Mutating a nanobody against an ArsR family regulator

The target was an ArsR family transcriptional regulator from Actinomycetes.

Target sequence: MVDTFDALAHPARRALLDELRMGPRPAGELGASLDISREAVSKHLRLMAESGLLIVETQGRQRIYAINPDALAAVDTWLVPYRASWDQHLDALETEVARGRRDTDRLSSNRHPFSKGA

Starting nanobody, numbered sequentially along the chain: EVQLLESGGGLVQAGDSLRLSCAASGRTLSISGMGWFRQAPGKEREFVAAISRLWGRTYYADSVKGRFTISRDNAKNTVYLQMNSLKPEDTAIYYCAAVVPFNPDRVSDPDEWDYWGQGTQVTVSS

Modelled complex:
Amino acid sequence: MVDTFDALAHPARRALLDELRMGPRPAGELGASLDISREAVSKHLRLMAESGLLIVETQGRQRIYAINPDALAAVDTWLVPYRASWDQHLDALETEVARGRRDTDRLSSNRHPFSKGA
Amino acid sequence: EVQLLESGGGLVQAGDSLRLSCAASGRTLSISGMGWFRQAPGKEREFVAAISRLWGRTYYADSVKGRFTISRDNAKNTVYLQMNSLKPEDTAIYYCAAVVPFNPDRVSDPDEWDYWGQGTQVTVSS
């Protein structure tokens, strides 16, 4: 998890990840559009594989890289409590807005018995 | 670091089956291949089976083809070796191994493997 986040932090590595969205690619086909050397691209790819963000396999003389779906699932899992927290805070705000309307309705002599369920 | 822990070894009779397990822990996301080696007393460690992460392809030593099956848990942190029709010559310490990167052309070379378990004893009596 922590190493996956470190790998994602660099713009060049995110660009390399984007190039792999359509499936596995040999190292030599990656990074051509980046304004960095082939040695720098190769170093980024190795770092991404060492972090687990990419899967690497040797086939003949080539190194094949692919997105590691387990690393992406780990990022997804990490995000869940933050999304749930946001949903909880939005639900709590909606409840407070509804309570405010009931109070206003009572002041204006208009009351609706509708309750907000869980 | 990656730690590998084998289990499932024991004493069985010829013709019996055993299933070995290898649980990986630590920085397992980087592993691109897992496999099994074995070492009988007085012999060098020999390749048994391997499975790649990328395509899930399996590889076997000739001596175990058709009898042993390597497989990987859907959770992908555990690999298994199902050993059927066991023979006395299968008696050995069985070691789990893991590698980055996986190279199918060099799978049988122990020096290609980065991480090793402690081993589990399999003894097959006649």

All structures and binding effects described here were computed, and would need to be confirmed by experiment.

The first trial changed F to I at position 102 in CDR3, and it ranked worse than the starting design. F102 had rested against target E57 while its backbone hydrogen bonded to that of target T58. Isoleucine kept both interactions, so the contacts alone did not explain the drop, though a flat ring may have covered this strand better.

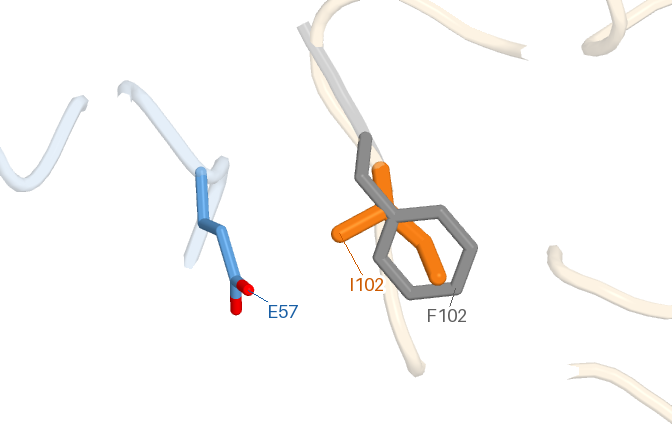
F to I at position 102, with the old side chain in gray, the new one in orange and target E57 in blue. Dashes in these pictures mark polar contacts in a single prediction; the description keeps to bonds found in a majority of the models.

Mutating D to Y at position 105, also in CDR3, lowered the predicted affinity. The aspartate had only grazed target G60, whereas tyrosine lay against both Q59 and G60. The added contact brought no benefit, perhaps because a polar glutamine and a loop glycine offered a large ring little hydrophobic surface.

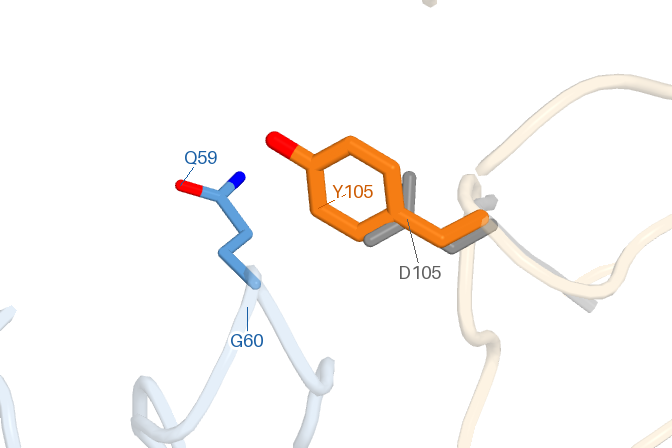
D to Y at position 105, beside target Q59 and G60.

With L to M at position 29 in CDR1, the design scored about level with the parent sequence. Both residues sat against target G52, D70 and A71 and made a backbone hydrogen bond to N68, so one flexible hydrophobic side chain apparently served as well as the other. Binder R27 gained a hydrogen bond to the backbone of target E50, but the mutation was not kept.

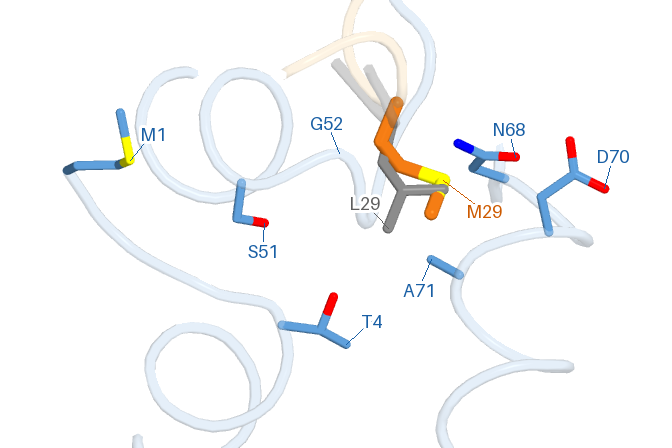
L to M at position 29, among target residues including G52, N68, D70 and A71.

The next trial paired S to I at position 32 in CDR1 with W to S at position 55 in CDR2, and ranked far worse. S32 had hydrogen bonded to the backbone of target V56, and W55 had spread across target P24, E57, Q59 and I64. The mutant could not be placed reliably on the target, so there were no new contacts to read, and neither mutation could be blamed alone.

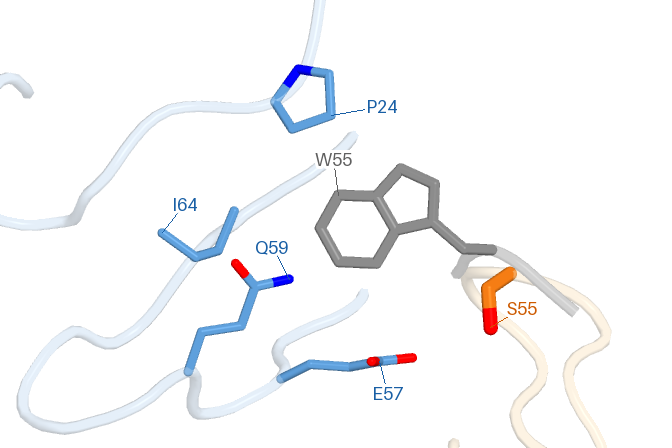
W to S at position 55, with target P24, E57, Q59 and I64.

Combining R to N at position 27 in CDR1 with D to E at position 105 left the predicted affinity essentially unchanged. R27 had brushed target D3, and the asparagine instead met M1 at the target's N terminus. The longer acid at position 105 still only skimmed target G60. Both positions seemed to lie at the rim of the interface.

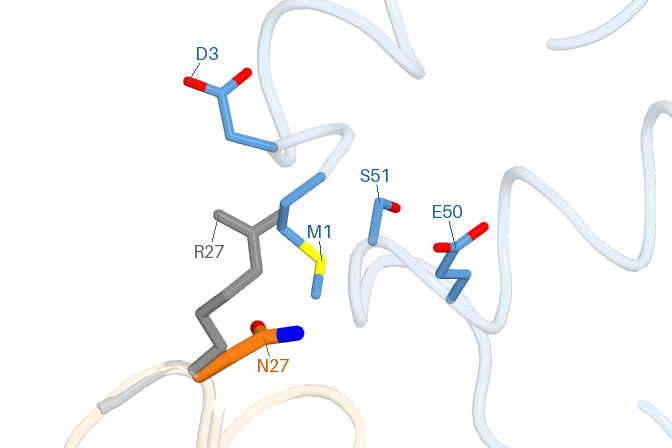
R to N at position 27, near target M1, D3, E50 and S51.

A mutation of R to Y at position 53 in CDR2 ranked about the same as the parent sequence. The arginine had leaned on target I55 and formed a salt bridge with D70, while the tyrosine found no lasting contact. Elsewhere, binder W55 lost target E57, but binder L54 reached target P24 and framework R72 took over the bridge to target D70. That rearrangement may have offset the loss.

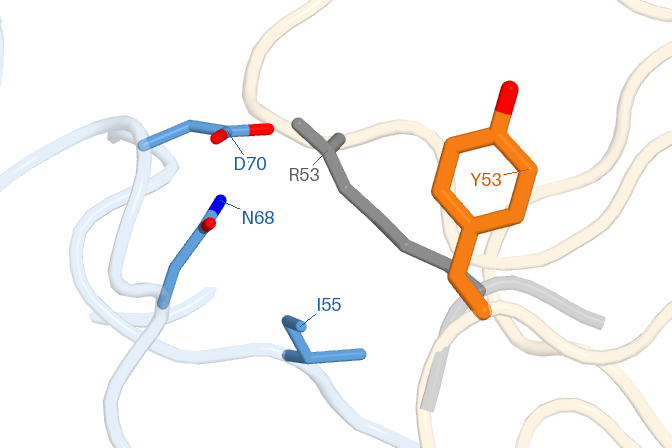
R to Y at position 53, with target I55, N68 and D70.

Changing S to L at position 30 in CDR1 made no appreciable difference to the ranking. Leucine, like serine, made only glancing contact with target A49, E50 and G52, where a helix gave way to a loop. Binder R27 picked up a hydrogen bond to the backbone of target E50, again without evident benefit.

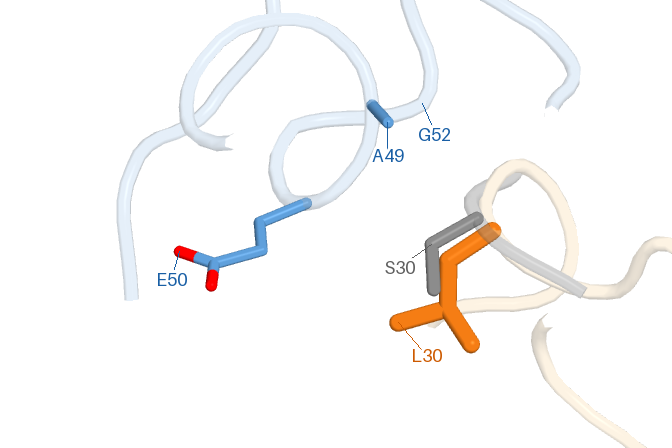
S to L at position 30, beside target A49, E50 and G52.

The design with L to W at position 54 in CDR2 scored far below the parent sequence, which was still the starting nanobody. L54 had lightly touched target P24, I55, E57, I64 and A66, and with tryptophan no dependable binding mode emerged. A leucine so close to so many residues probably left too little room for a rigid indole.

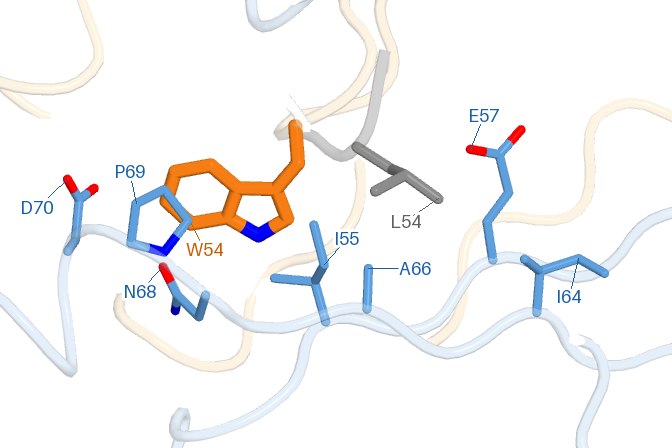
L to W at position 54, among target residues including I55, E57, I64 and A66.

Mutating P to E at position 101 in CDR3 raised the predicted affinity, and this design became the parent sequence. Proline had simply rested on target V56. Glutamate kept that contact, hydrogen bonded to target T58 and lay along target R63, forming a salt bridge with it. The gain plausibly came from bringing a carboxylate to a positive charge that proline could not use.

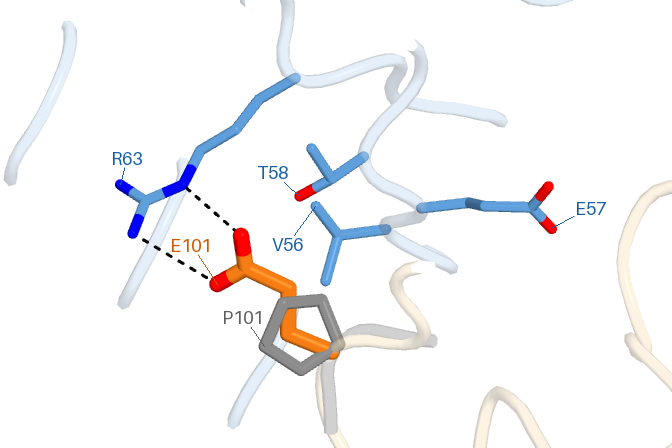
P to E at position 101, with target V56, E57, T58 and R63.

On that background, R to K at position 27 together with S to T at position 32 ranked far worse. In the parent sequence, R27 lay against target M1 and S32 hydrogen bonded to the backbone of target V56, but the mutant gave no trustworthy complex. Both mutations were chemically conservative, and their effects could not be separated. Still, threonine shared its beta branch with the isoleucine tried earlier, suggesting that position 32 tolerated branching near the backbone poorly.

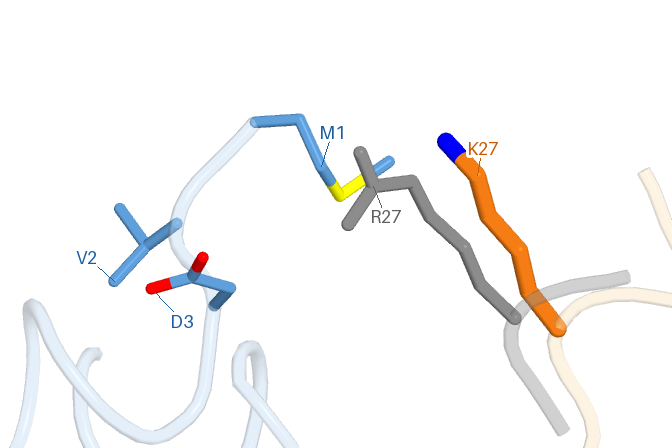
R to K at position 27, beside target M1, V2 and D3.

When L to Y at position 29 was joined with W to R at position 55, the predicted affinity was much lower. Y29 kept the backbone hydrogen bond to target N68 and the contact with G52, but exchanged D70 and A71 for S51. R55 only grazed target P24, giving up the tryptophan's contacts with E57, Q59 and I64. Binder L54 gained contact with target E57, which evidently did not compensate. Either mutation, or both, could have been responsible.

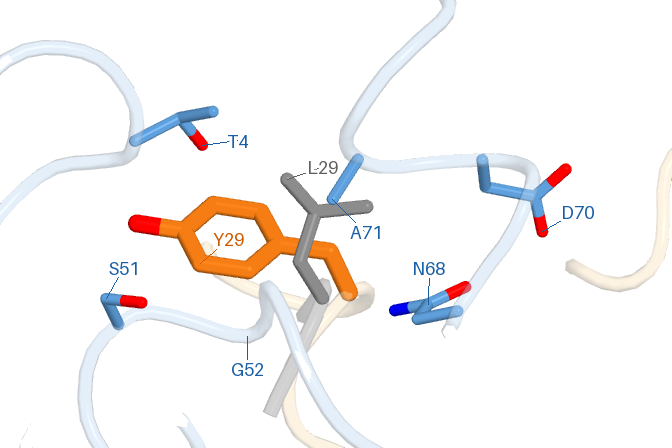
L to Y at position 29, with target residues including S51, G52, N68, D70 and A71.

A change of F to Y at position 102 scored below the parent sequence. The contact with target E57 and the backbone pairing with T58 both survived, leaving no obvious cause. Since isoleucine had also lost ground here, the position seemed to prefer an aromatic ring without a hydroxyl.

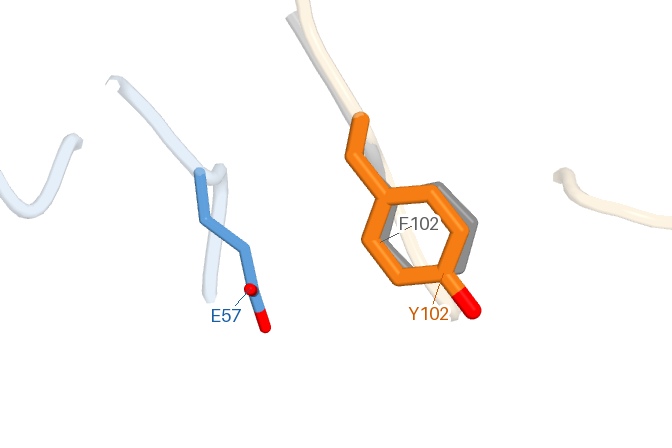
F to Y at position 102, next to target E57.

The trial of P to Y at position 104 in CDR3 ranked worse. In the parent sequence, proline made only faint contact with target E57, T58 and Q59. Tyrosine lay against E57 and Q59, hydrogen bonded to E57 and paired its backbone with that of T58. Binder L54 also gained target P24 and E57, and binder D105 bonded to the backbone of target G60, while binder W55 lost target I64. So much added contact did not account for the result, and one possibility was that proline's rigidity had helped hold CDR3 in shape.

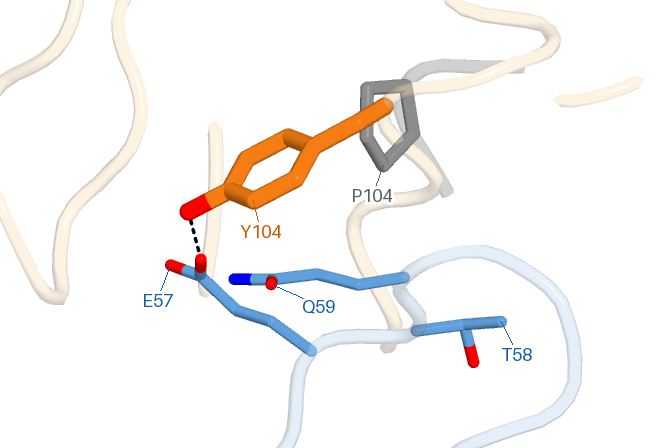
P to Y at position 104, with target E57, T58 and Q59.

With S to N at position 32, the design scored above the parent sequence and replaced it, carrying E101 along. Asparagine gave up the serine's hydrogen bond to the backbone of target V56 and settled against target I55. Binder L54 now engaged target P24, I55 and E57, while binder L29, W55 and E101 lost target G52, I64 and V56, respectively. The serine's bond was therefore dispensable, and a slightly longer polar side chain without a beta branch may have seated the loops better around target I55.

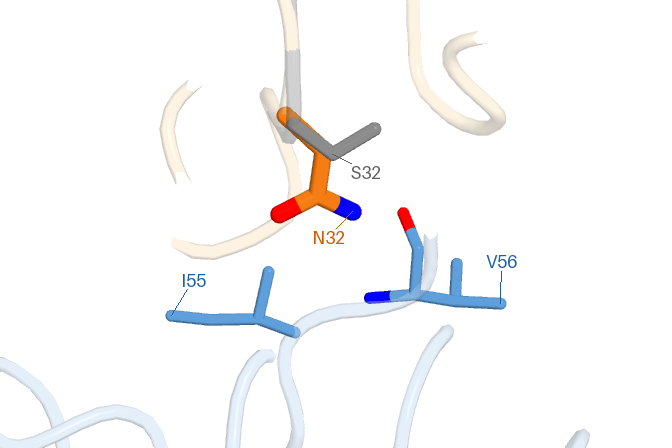
S to N at position 32, beside target I55 and V56.

Pairing S to I at position 30 with W to N at position 55 gave a higher predicted affinity, and both mutations were kept. I30 brushed target A49, E50 and G52 as serine had, adding only a light touch on S51. W55 had covered target P24, E57 and Q59, whereas N55 scarcely reached E57 and Q59. These contacts did not explain the gain, and neither mutation was tried alone, but the large tryptophan was evidently unnecessary in this background.

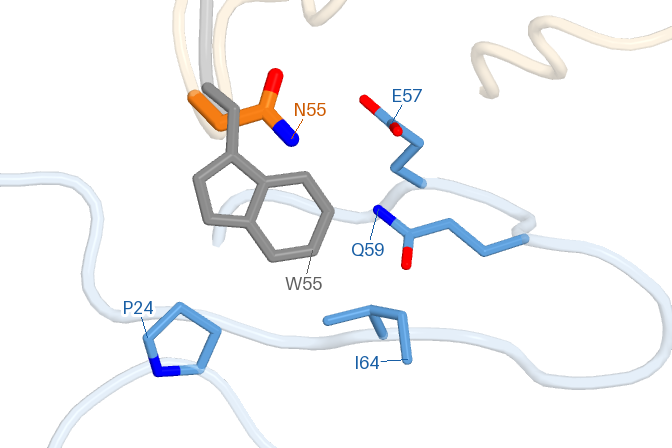
W to N at position 55, with target P24, E57, Q59 and I64.

The best design overall thus carried S to I at position 30, S to N at position 32, W to N at position 55 and P to E at position 101. It ranked far better than the starting nanobody, and its interface was predicted with confidence.

Final sequence: EVQLLESGGGLVQAGDSLRLSCAASGRTLIINGMGWFRQAPGKEREFVAAISRLNGRTYYADSVKGRFTISRDNAKNTVYLQMNSLKPEDTAIYYCAAVVEFNPDRVSDPDEWDYWGQGTQVTVSS

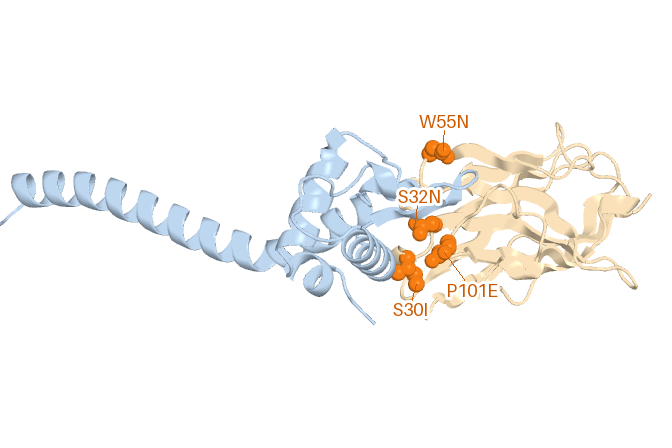
The whole final complex, with the target in pale blue, the binder in pale orange and the side chains that differ from the start as orange spheres.

Taken together, the predictions favored a binder that gripped the target strand from I55 to Q59 and met the nearby charges. In CDR3, that meant glutamate at position 101 for target R63, phenylalanine at 102 against target E57 with its backbone paired to T58, and proline at 104. Binder N103 also rested on target T58, though it was never varied. In CDR2, the final model had a medium-sized hydrophobic residue, L54, against target P24, I55, E57 and I64, while binder S52 hydrogen bonded to target E57. Binder R53 bridged to target D70, a role that another arginine could apparently fill.

In CDR1, the predictions favored asparagine at position 32 against target I55, and leucine or methionine at 29 against target D70 and A71. Binder R27 ended up bonded to the backbones of target V2 and E50, although it had earlier seemed replaceable. Isoleucine at 30 and asparagine at 55 were supported only as a pair.

The models argued against tryptophan at binder position 54, isoleucine or tyrosine at 102, and tyrosine at 104 or 105. Beta-branched residues at 32 and the combination of Y29 with R55 also looked unfavorable, on the weaker evidence of double mutations. Adding aromatic bulk never raised the predicted affinity, even where it added contacts.